A binder to this site had to cover small nonpolar patches on a helical surface while accommodating the acidic and basic side chains around them and the polar edge of a neighboring strand. The target was a nuclear transport factor 2 family protein from Paraburkholderia, and the binder was an antibody Fv. All structures and all statements about binding came from computed predictions, not measurements.

Target sequence: MTSQESAKCIHALEEQRRLAMLAADTQALEALFDEALVYIHSTGGRDSRASYLEKLSSGAMRYEAVSLDVSDVIVRERFALLSGTMTATVRVAAATPAVLAIASRYEAVWMQSEDGWRVVAMRSFIA

Starting Fv: VH: EVQLVQSGAEVKKPGSSVKVSCKASGGSLSKYVISWVRQAPGQGLEWMGVIYPRFGITDYAQKFQGRVTITADESTSTAYMELSSLRSEDTAVYYCARSDEQLGAGPLDYWGQGTLVTVSS VL: NFMLTQPHSVSESPGKTVTISCTRSSGNIGLTWVQWYQQRPGSAPTTVIYRDNKRPSGVPDRFSGSIDSSSNSASLTISGLKTEDEADYYCQSHDSSISSVVFGGGTKLTVL

In silico complex, binder last:
């Protein structure tokens, strides 16, 4: 598979990630995330694959809108760096429930394994 | 053979709404993504929006945001597109088209036969 | 937002080869798949090329697709042109947000 083909596949997987976020589909997200995932949110908060998925399955976090705009995917052998922007509306369950508006730049490291590409690192920054 | 069968042609007055149906003969919609595409006489193809029936998630082209509503009824394997506040420039053939949900940005593999909507006074 | 620009019309004789271009105005054409559709008068479009260069079952191998990253464009090539190839051809890709579908303006192919 060429680097150009890999980049297109990763872009398509990113759309699947967007849909899974909107649907709170933790099985789909588990398949897209490596077990060693480090997810750093634009707020500075950190999640593992397990803690990110638990927030969705418990209802502590609910995405109400997500737009991902991918600007580049750079493939080097079994790794790829995806860069883009995200806008989202997130409902959080707290003592005072809140709806957060997220506008961020993000980078994701995708790693190819025997089962396909998975995200191993995600970093978001305030736009 | 998969078929998408659309409702029949309609003549509408300006200001009214139209709802076009798209029934899949091959069973469940849950593995597929349904797009709606229109084509004005002598013009090109124009994407209007999409539904992911398994999730009920929709995305609309900016031009139609606020006027279009796309829905699906899994029990009848039927998708619907409703366009409100019709104008004469909405006269077109309206198509539904299917793609495989798991392929993401894949092709619109199967198209309905088209529904002519004519908007005239 | 971006546009996919196609020539308005092309013509060529039976047996010859024609190439229809599809140029993306912004963003990298190499990040998303390009599809090609054939539409005959009075009919719905049908896929002739998907995922840049793949043919659906039943599409003859004289139809081929390619991507040129340096010009940010895609091409549909039809060799051994036949009169039944006379149709409108549309390229299609996705926005960088990927949920949005964009069609090219269409190319009328005339086989003289």
């Amino acid at each position: 598979m060429t680097s150009q083909e890999s980049a297109k596949c990763i872009h398509a997987l990113e759309e699947q990630r967007r849909l899974a976020m909107l649907a709170a589909d933790t099985q789909a997200l588990e398949a897209l995330f490596d077990e060693a995932l480090v997810y750093i949110h634009s707020t500075g908060g950190r999640d593992s694959r397990a803690s990110y998925l638990e927030k969705l399955s418990s209802g502590a976090m609910r995405y109400e809108a997500v737009s991902l705009d991918v600007s580049d995917v750079i493939v080097r052998e079994r790794f790829a760096l995806l860069s883009g922007t995200m806008t989202a509306t997130v409902r959080v369950a707290a003592a005072t429930p809140a709806v957060l508006a997220i506008a961020s730049r993000y980078e994701a490291v995708w790693m190819q394994s025997e089962d396909g590409w998975r995200v191993v690192a995600m970093r978001s920054f305030i736009a | 053979e998969v078929q998408l069968v659309q409702s029949g042609a309609e003549v509408k007055k300006p200001g009214s709404s139209v709802k076009v149906s798209c029934k899949a003969s091959g069973g469940s919609l849950s593995k597929y993504v349904i797009s709606w595409v229109r084509q004005a006489p002598g013009q090109g193809l124009e994407w209007m929006g999409v539904i992911y029936p398994r999730f009920g998630i929709t995305d609309y082209a900016q031009k139609f945001q606020g006027r279009v509503t796309i829905t699906a009824d899994e029990s009848t394997s039927t998708a619907y597109m409703e366009l409100s506040s019709l104008r004469s420039e909405d006269t077109a053939v309206y198509y539904c088209a299917r793609s495989d949900e798991q392929l993401g940005a894949g092709p619109l593999d199967y198209w309905g036969q088209g529904t002519l909507v004519t908007v005239s006074s | 937002n971006f546009m996919l620009t196609q020539p308005h019309s092309v013509s060529e004789s039976p047996g010859k080869t024609v190439t229809i271009s599809c140029t993306r105005s912004s963003g990298n054409i190499g990040l998303t798949w390009v599809q090609w559709y054939q539409q005959r008068p009075g009919s719905a479009p049908t896929t002739v090329i998907y995922r840049d260069n793949k043919r659906p079952s039943g599409v003859p191998d004289r139809f081929s697709g390619s991507i040129d990253s340096s010009s940010n464009s895609a091409s549909l090539t039809i060799s051994g042109l036949k009169t039944e190839d006379e149709a409108d051809y549309y390229c299609q890709s996705h926005d960088s947000s990927i949920s949005s579908v964009v069609f090219g303006g269409g190319t009328k192919l005339t086989v003289l």

Binder residues are marked HC (heavy chain) or LC (light chain), and unmarked residues belong to the target. Numbering is sequential along each chain and follows no antibody scheme. Each round was built on and compared with the baseline, the best design up to that point.

In the starting model, HC Tyr52, HC Phe55 and HC Ile57 covered the patch formed by Leu19, Leu22 and Ala23, while HC Asp59 paired with Arg18. The light chain met the helix around Lys8 and His11 and extended to the strand from Asp69 to Val73.

Round 1 combined HC I57Y with LC L31Q, and predicted binding was far weaker. HC Ile57 had rested against Leu19 and Leu22, and LC Leu31 against Asp72 and Val73, with a backbone hydrogen bond to His11. The variant could not be placed reliably on the target. Either the added bulk or the added polarity may have disrupted the fit.

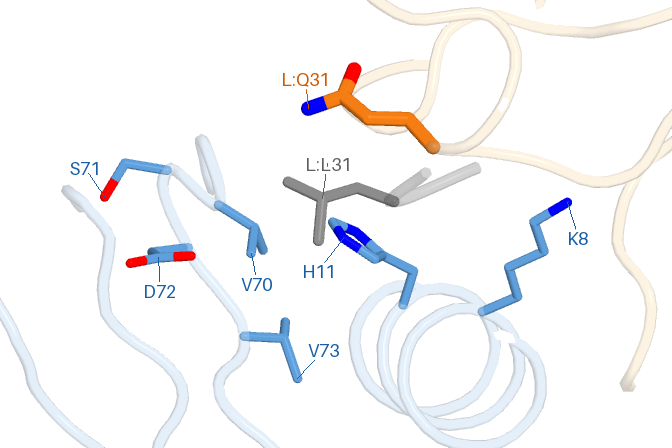
LC L31Q beside target Lys8, His11 and Val70 to Val73, with the old side chain gray, the new one orange and target residues blue. These views use one predicted model apiece and draw its polar contacts as dashes; the text follows the consensus of the predictions, so the two can differ.

In round 2, LC L31S alone was predicted to bind far worse. Serine kept the backbone hydrogen bond to His11 but did not reach Asp72 or Val73. Elsewhere, HC Ile57 lost Leu19, and hydrogen bonds from LC Ser69 to Gln4 and from LC Ser96 to His11 disappeared. The longer, nonpolar leucine probably braced the light chain against the strand.

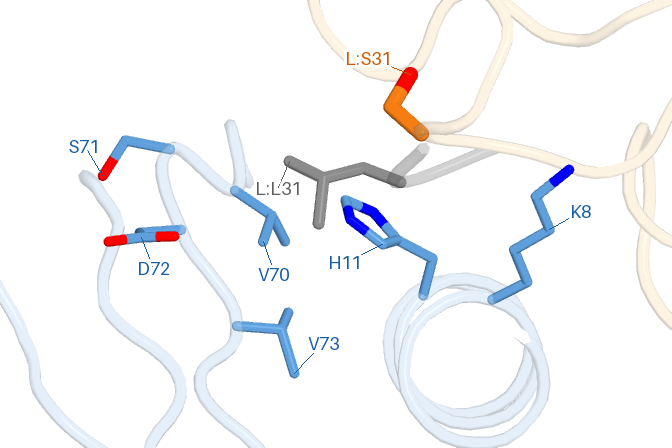
LC L31S with target Lys8, His11 and Val70 to Val73.

Round 3 paired HC I57W with LC T32N, giving a design expected to be a far weaker binder. No dependable model of the complex emerged, so the fate of the original contacts, HC Ile57 with Leu19 and Leu22 and the LC Thr32 backbone with Lys8, was unknown. As in round 1, a large aromatic at HC position 57 accompanied the loss, but the second swap prevented attribution.

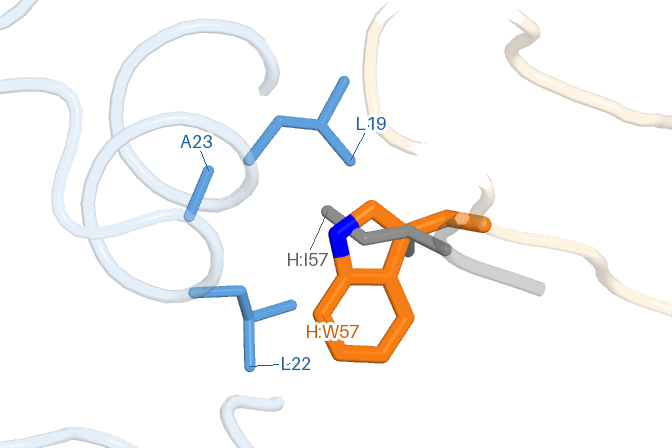
HC I57W near target Leu19, Leu22 and Ala23.

Round 4 introduced HC Q102R and LC H94Y. Predicted binding was far stronger, and both swaps entered the baseline. LC His94 had made no lasting contact, whereas tyrosine lay against Glu15 and hydrogen-bonded to it. HC Arg102 only grazed Ala12 and Gln16, much as glutamine had grazed Gln16.

The light chain also gained contacts along the strand, at Ser67, Val70 and Ser71, while HC Tyr52 lost its bond to Glu15 and LC Leu31 lost His11 and Val73. The longer reach of tyrosine offered a plausible explanation for the gain, although neither swap was tested alone.

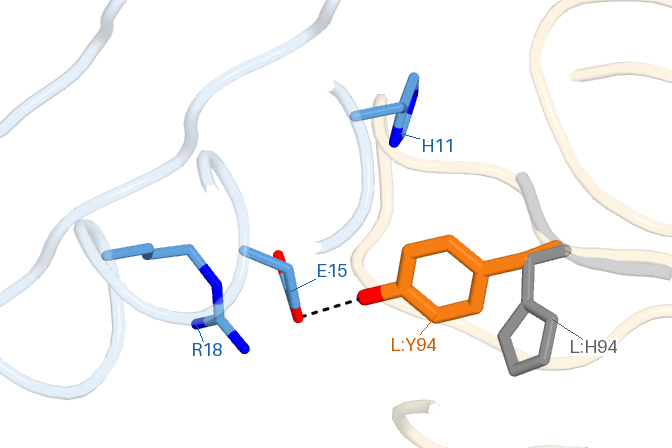
LC H94Y among target His11, Glu15 and Arg18.

With HC G104P in round 5, the design was predicted to bind better, and the swap was retained. Glycine had made no steady contact, but the proline ring settled against Glu15 and Gln16. Proline likely supplied a nonpolar surface for the methylene groups of these polar side chains, and it may also have stiffened the third heavy-chain loop.

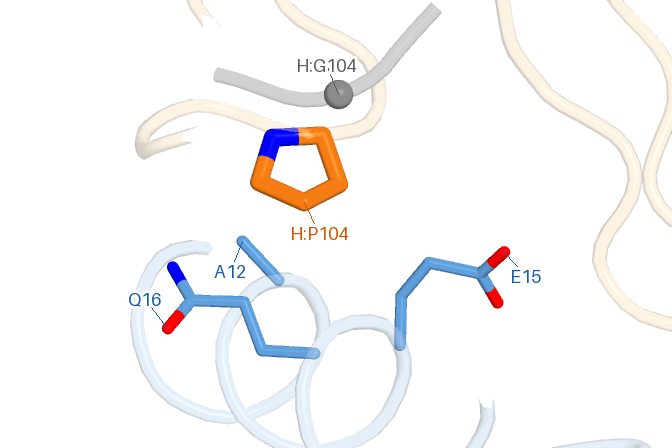
HC G104P next to target Ala12, Glu15 and Gln16.

Round 6 tested HC D59R, for which predicted binding was weaker. Aspartate had formed a salt bridge with Arg18 while lying near the like-charged Glu15, and arginine engaged neither. Some contacts appeared elsewhere, but LC Ser96 lost its bond to the Val70 backbone. Pairing with Arg18 was apparently worth more than relief from the nearby negative charge.

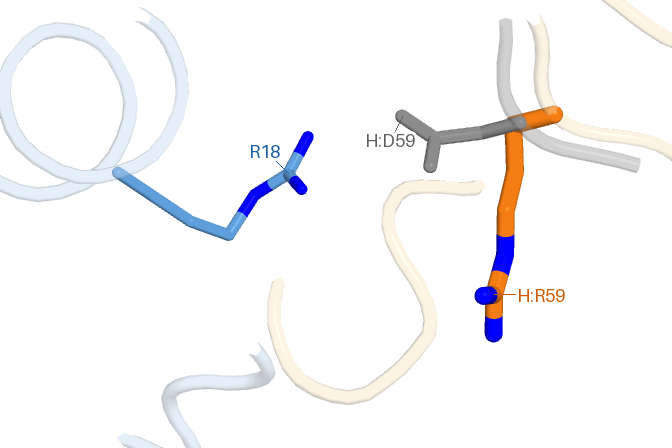
HC D59R and target Arg18.

The round 7 variant, LC G30V/S96N, was predicted to bind worse. Valine reached Gln4, where glycine had merely brushed Lys8. Asparagine leaned on His11 and hydrogen-bonded to it, giving up serine's bond to the Val70 backbone. LC Leu31 also lost Ser71, and the salt bridge between LC Arg51 and Glu5 opened. The new helix contacts seemingly did not repay these losses, though either swap could have been responsible.

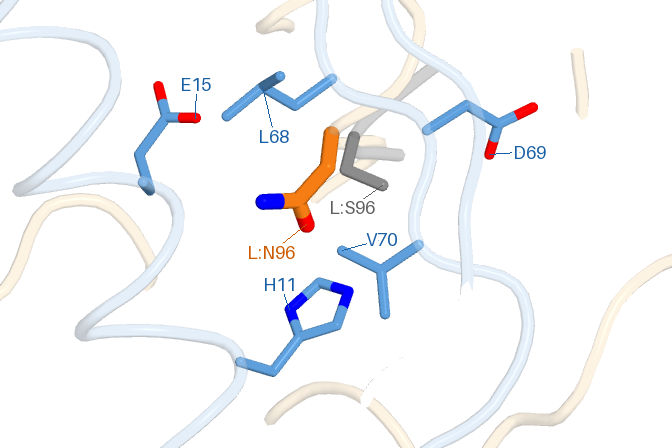
LC S96N with target His11, Glu15, Leu68, Asp69 and Val70.

In round 8, LC T32V/W33F left predicted binding about the same, so the baseline stood. Valine preserved threonine's packing against His11, without the backbone bond to Lys8. Phenylalanine still covered Lys8 and Cys9 but lacked tryptophan's contact with Ala12 and its hydrogen bond to Glu5. The bridge from LC Arg51 to Glu5 was also lost, suggesting that the retained packing mattered more here than these polar links.

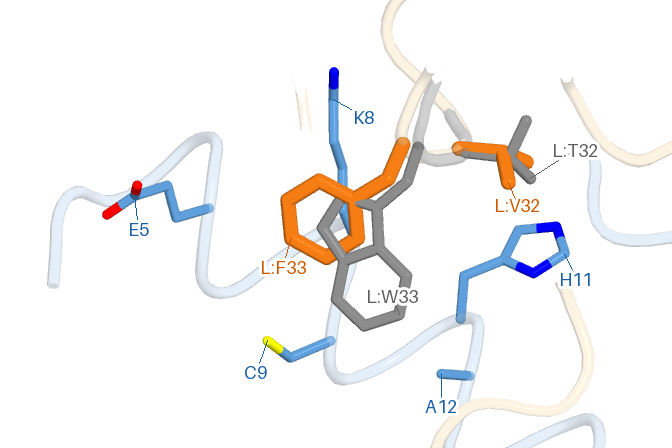
LC T32V/W33F against target Glu5, Lys8, Cys9, His11 and Ala12.

Round 9 made the single swap HC E101H, with no appreciable change in predicted binding. Glutamate had only skimmed Gln16, and histidine made no persistent contact. The position seemed too peripheral for removal of its negative charge to matter, and the swap was not kept.

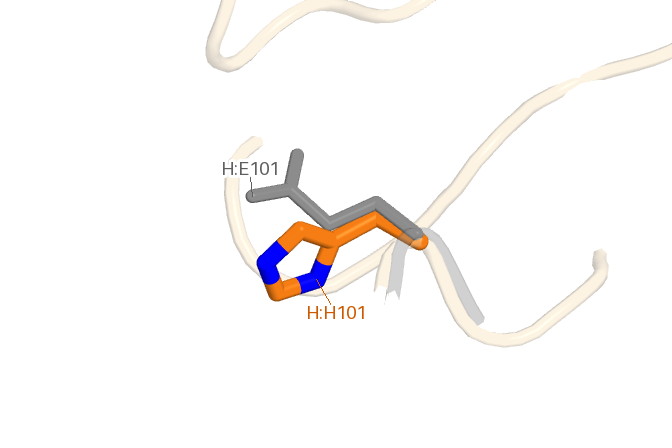
HC E101H, with no target residue near enough to be drawn.

HC I57G and LC T32V, combined in round 10, gave what was expected to be a weaker binder. Glycine surrendered the contacts with Leu19 and Leu22, while valine kept both the His11 packing and the backbone bond to Lys8. Uncovering the leucines was the more evident chemical cost, but the glycine swap was never examined by itself.

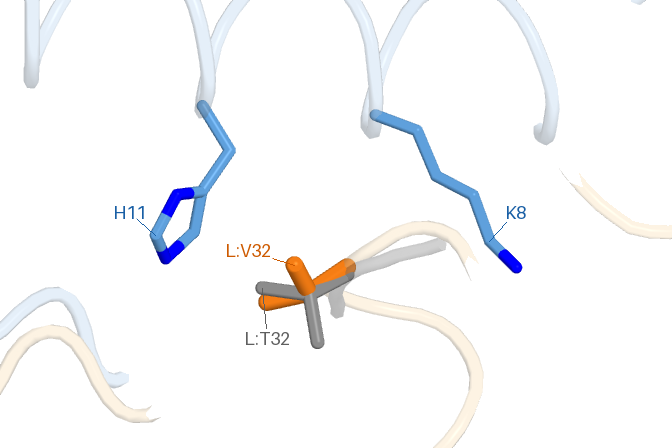
LC T32V beside target Lys8 and His11.

Round 11 joined HC D59T to LC D52Y, and the design was predicted to bind far worse. HC Asp59 had formed a salt bridge with Arg18, and LC Asp52 with Lys8. Neutral replacements could not reproduce that charge pairing, which may explain the result. The variant's placement was too uncertain to reveal new contacts, and the separate costs were unknown.

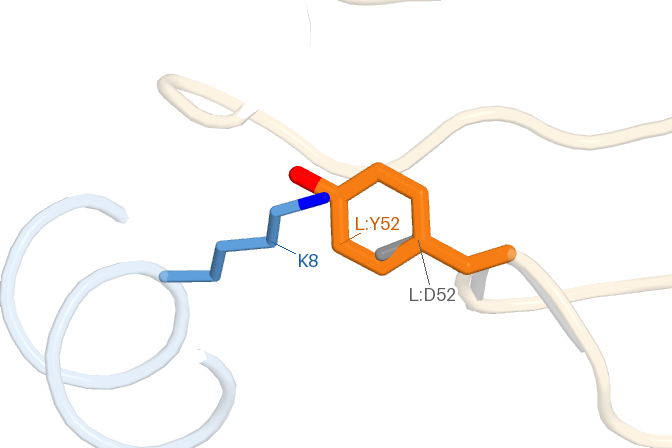
LC D52Y near target Lys8, with the variant superimposed on the earlier design's pose.

For LC L31G/R51K in round 12, predicted binding was far weaker. LC Leu31 had lain against Ser71 and Asp72, whereas glycine made only glancing contact with Lys8 and His11. Lysine kept arginine's charge but not its salt bridge to Glu5, perhaps because of its shorter reach. The loss of strand packing echoed round 2, although here the contributions could not be separated.

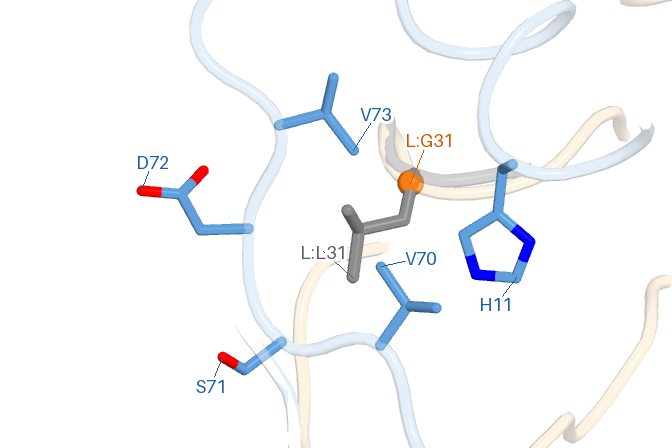
LC L31G with target His11 and Val70 to Val73.

Round 13 brought together HC Y52F and LC S97N, and this variant was predicted to bind far worse. Phenylalanine met Leu19 as tyrosine had. Asparagine kept serine's contact with Asp69 and showed a backbone hydrogen bond to Ser67, while HC Ile57 additionally reached Ala23. These contacts did not explain the large decline.

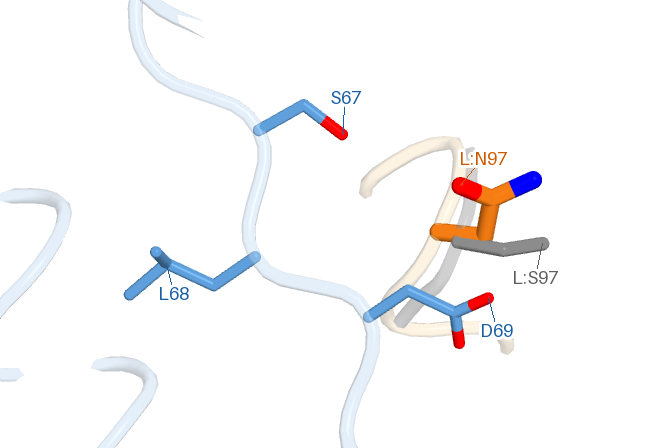
LC S97N alongside target Ser67, Leu68 and Asp69.

In round 14, HC V33A/I57V was expected to be a stronger binder and became the baseline. HC position 33 made no steady target contact before or after, and valine at HC position 57 still covered Leu19 and Leu22. HC Arg102 took over from HC Pro104 in packing against Gln16, and HC Asp59 no longer sat close to Glu15. The smaller side chains may together have let the heavy chain settle with less charge repulsion.

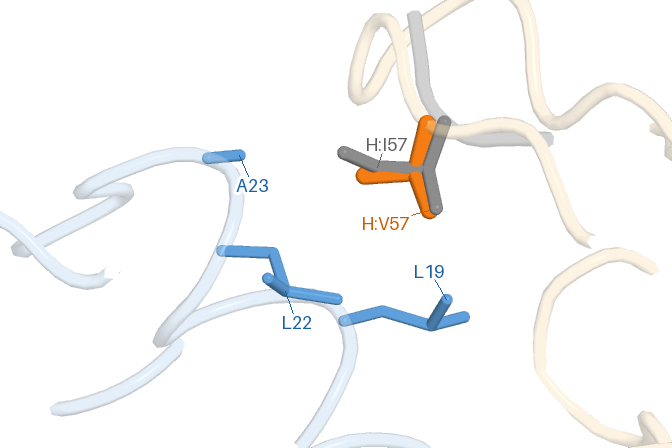
HC I57V facing target Leu19, Leu22 and Ala23.

Round 15 combined HC P107Q with LC Y94F. Predicted binding was essentially unchanged, and neither swap was adopted. Neither residue at HC position 107 engaged the target steadily. Phenylalanine stayed against Glu15 without tyrosine's hydrogen bond, and the LC Ser97 backbone gained a bond to Asp69. The ring at LC position 94 therefore seemed more important than its hydroxyl, unless the other changes compensated.

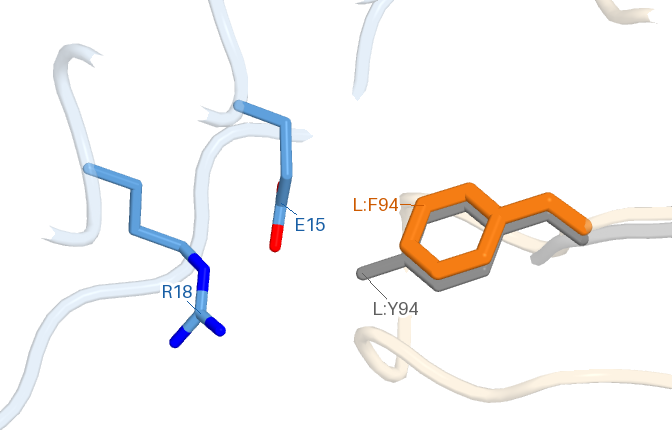
LC Y94F near target Glu15 and Arg18.

LC T32L, in round 16, was predicted to bind about as well as the baseline and was not carried forward. Leucine kept the His11 contact but lost the backbone bond to Lys8. Nearby, hydrogen bonds formed to His11 and Glu5, while LC Leu31 lost Ser71 and LC Ser96 lost its bond to Asp69. The position appeared to tolerate a larger aliphatic side chain through offsetting adjustments.

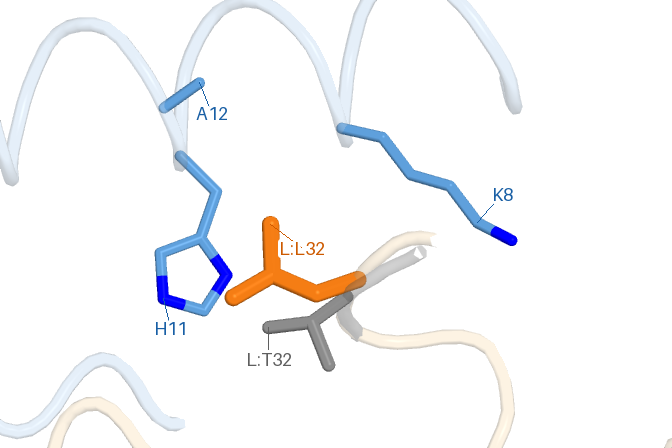
LC T32L with target Lys8, His11 and Ala12.

Round 17 tested HC Y52M/L103V, and predicted binding was weaker. Methionine scarcely reached Leu19, against which tyrosine had packed, and valine lost leucine's marginal contact with Ala12. HC Phe55 and HC Val57 also withdrew from Leu19, although HC Pro104 now met it. The HC Arg102 backbone lost its bond to Gln16, and HC Asp59 again approached Glu15. The two swaps together probably loosened the nonpolar cluster around Leu19.

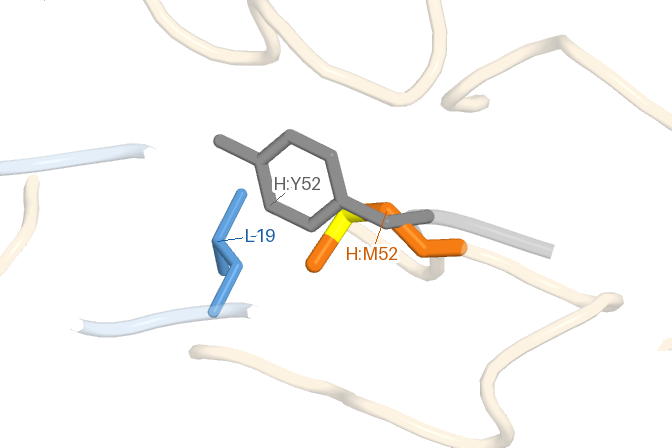
HC Y52M and target Leu19.

The best design overall was that of round 14, carrying HC V33A/I57V/Q102R/G104P and LC H94Y. It was predicted to bind far better than the starting Fv, and its interface was modelled with confidence.

Final Fv: VH: EVQLVQSGAEVKKPGSSVKVSCKASGGSLSKYAISWVRQAPGQGLEWMGVIYPRFGVTDYAQKFQGRVTITADESTSTAYMELSSLRSEDTAVYYCARSDERLPAGPLDYWGQGTLVTVSS VL: NFMLTQPHSVSESPGKTVTISCTRSSGNIGLTWVQWYQQRPGSAPTTVIYRDNKRPSGVPDRFSGSIDSSSNSASLTISGLKTEDEADYYCQSYDSSISSVVFGGGTKLTVL

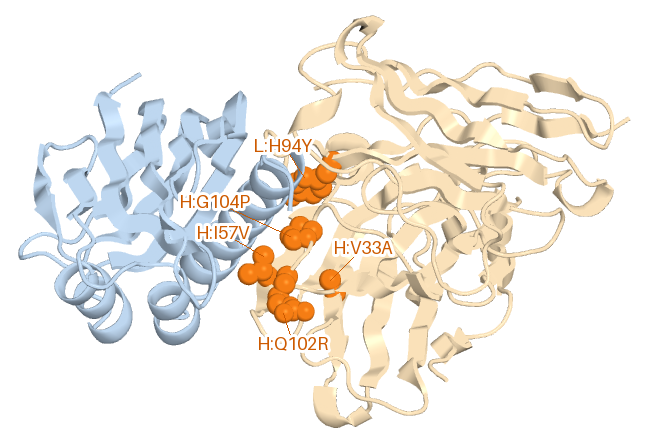
The whole final complex, with the target pale blue, the binder pale orange and side chains that differ from the start as orange spheres.

Taken together, the predictions favored close nonpolar packing along the helix, flanked by complementary charges. The patch around Leu19 and Leu22 was best covered by tyrosine and phenylalanine at HC positions 52 and 55 and a compact branched residue at HC position 57, with valine there accompanied by HC Ala33. Glu15 suited HC Pro104 and an aromatic ring at LC position 94, which arrived together with HC Arg102. On the strand, the favored arrangement was LC Leu31 against Ser71 and Asp72, with small polar residues at LC positions 96 and 97. HC Asp59 and LC Asp52 matched Arg18 and Lys8, while LC Arg51 and LC Lys54 matched Glu5.

The predictions tolerated the aliphatic swaps at LC position 32, a smaller aromatic at LC position 33 and histidine at HC position 101. They argued most directly against shortening LC Leu31 to serine or reversing the charge of HC Asp59. On the less certain evidence of paired swaps, they also disfavored glycine or a large aromatic at HC position 57, replacement of HC Tyr52, asparagine at LC position 96 or 97, and removal of the aspartates facing Arg18 and Lys8.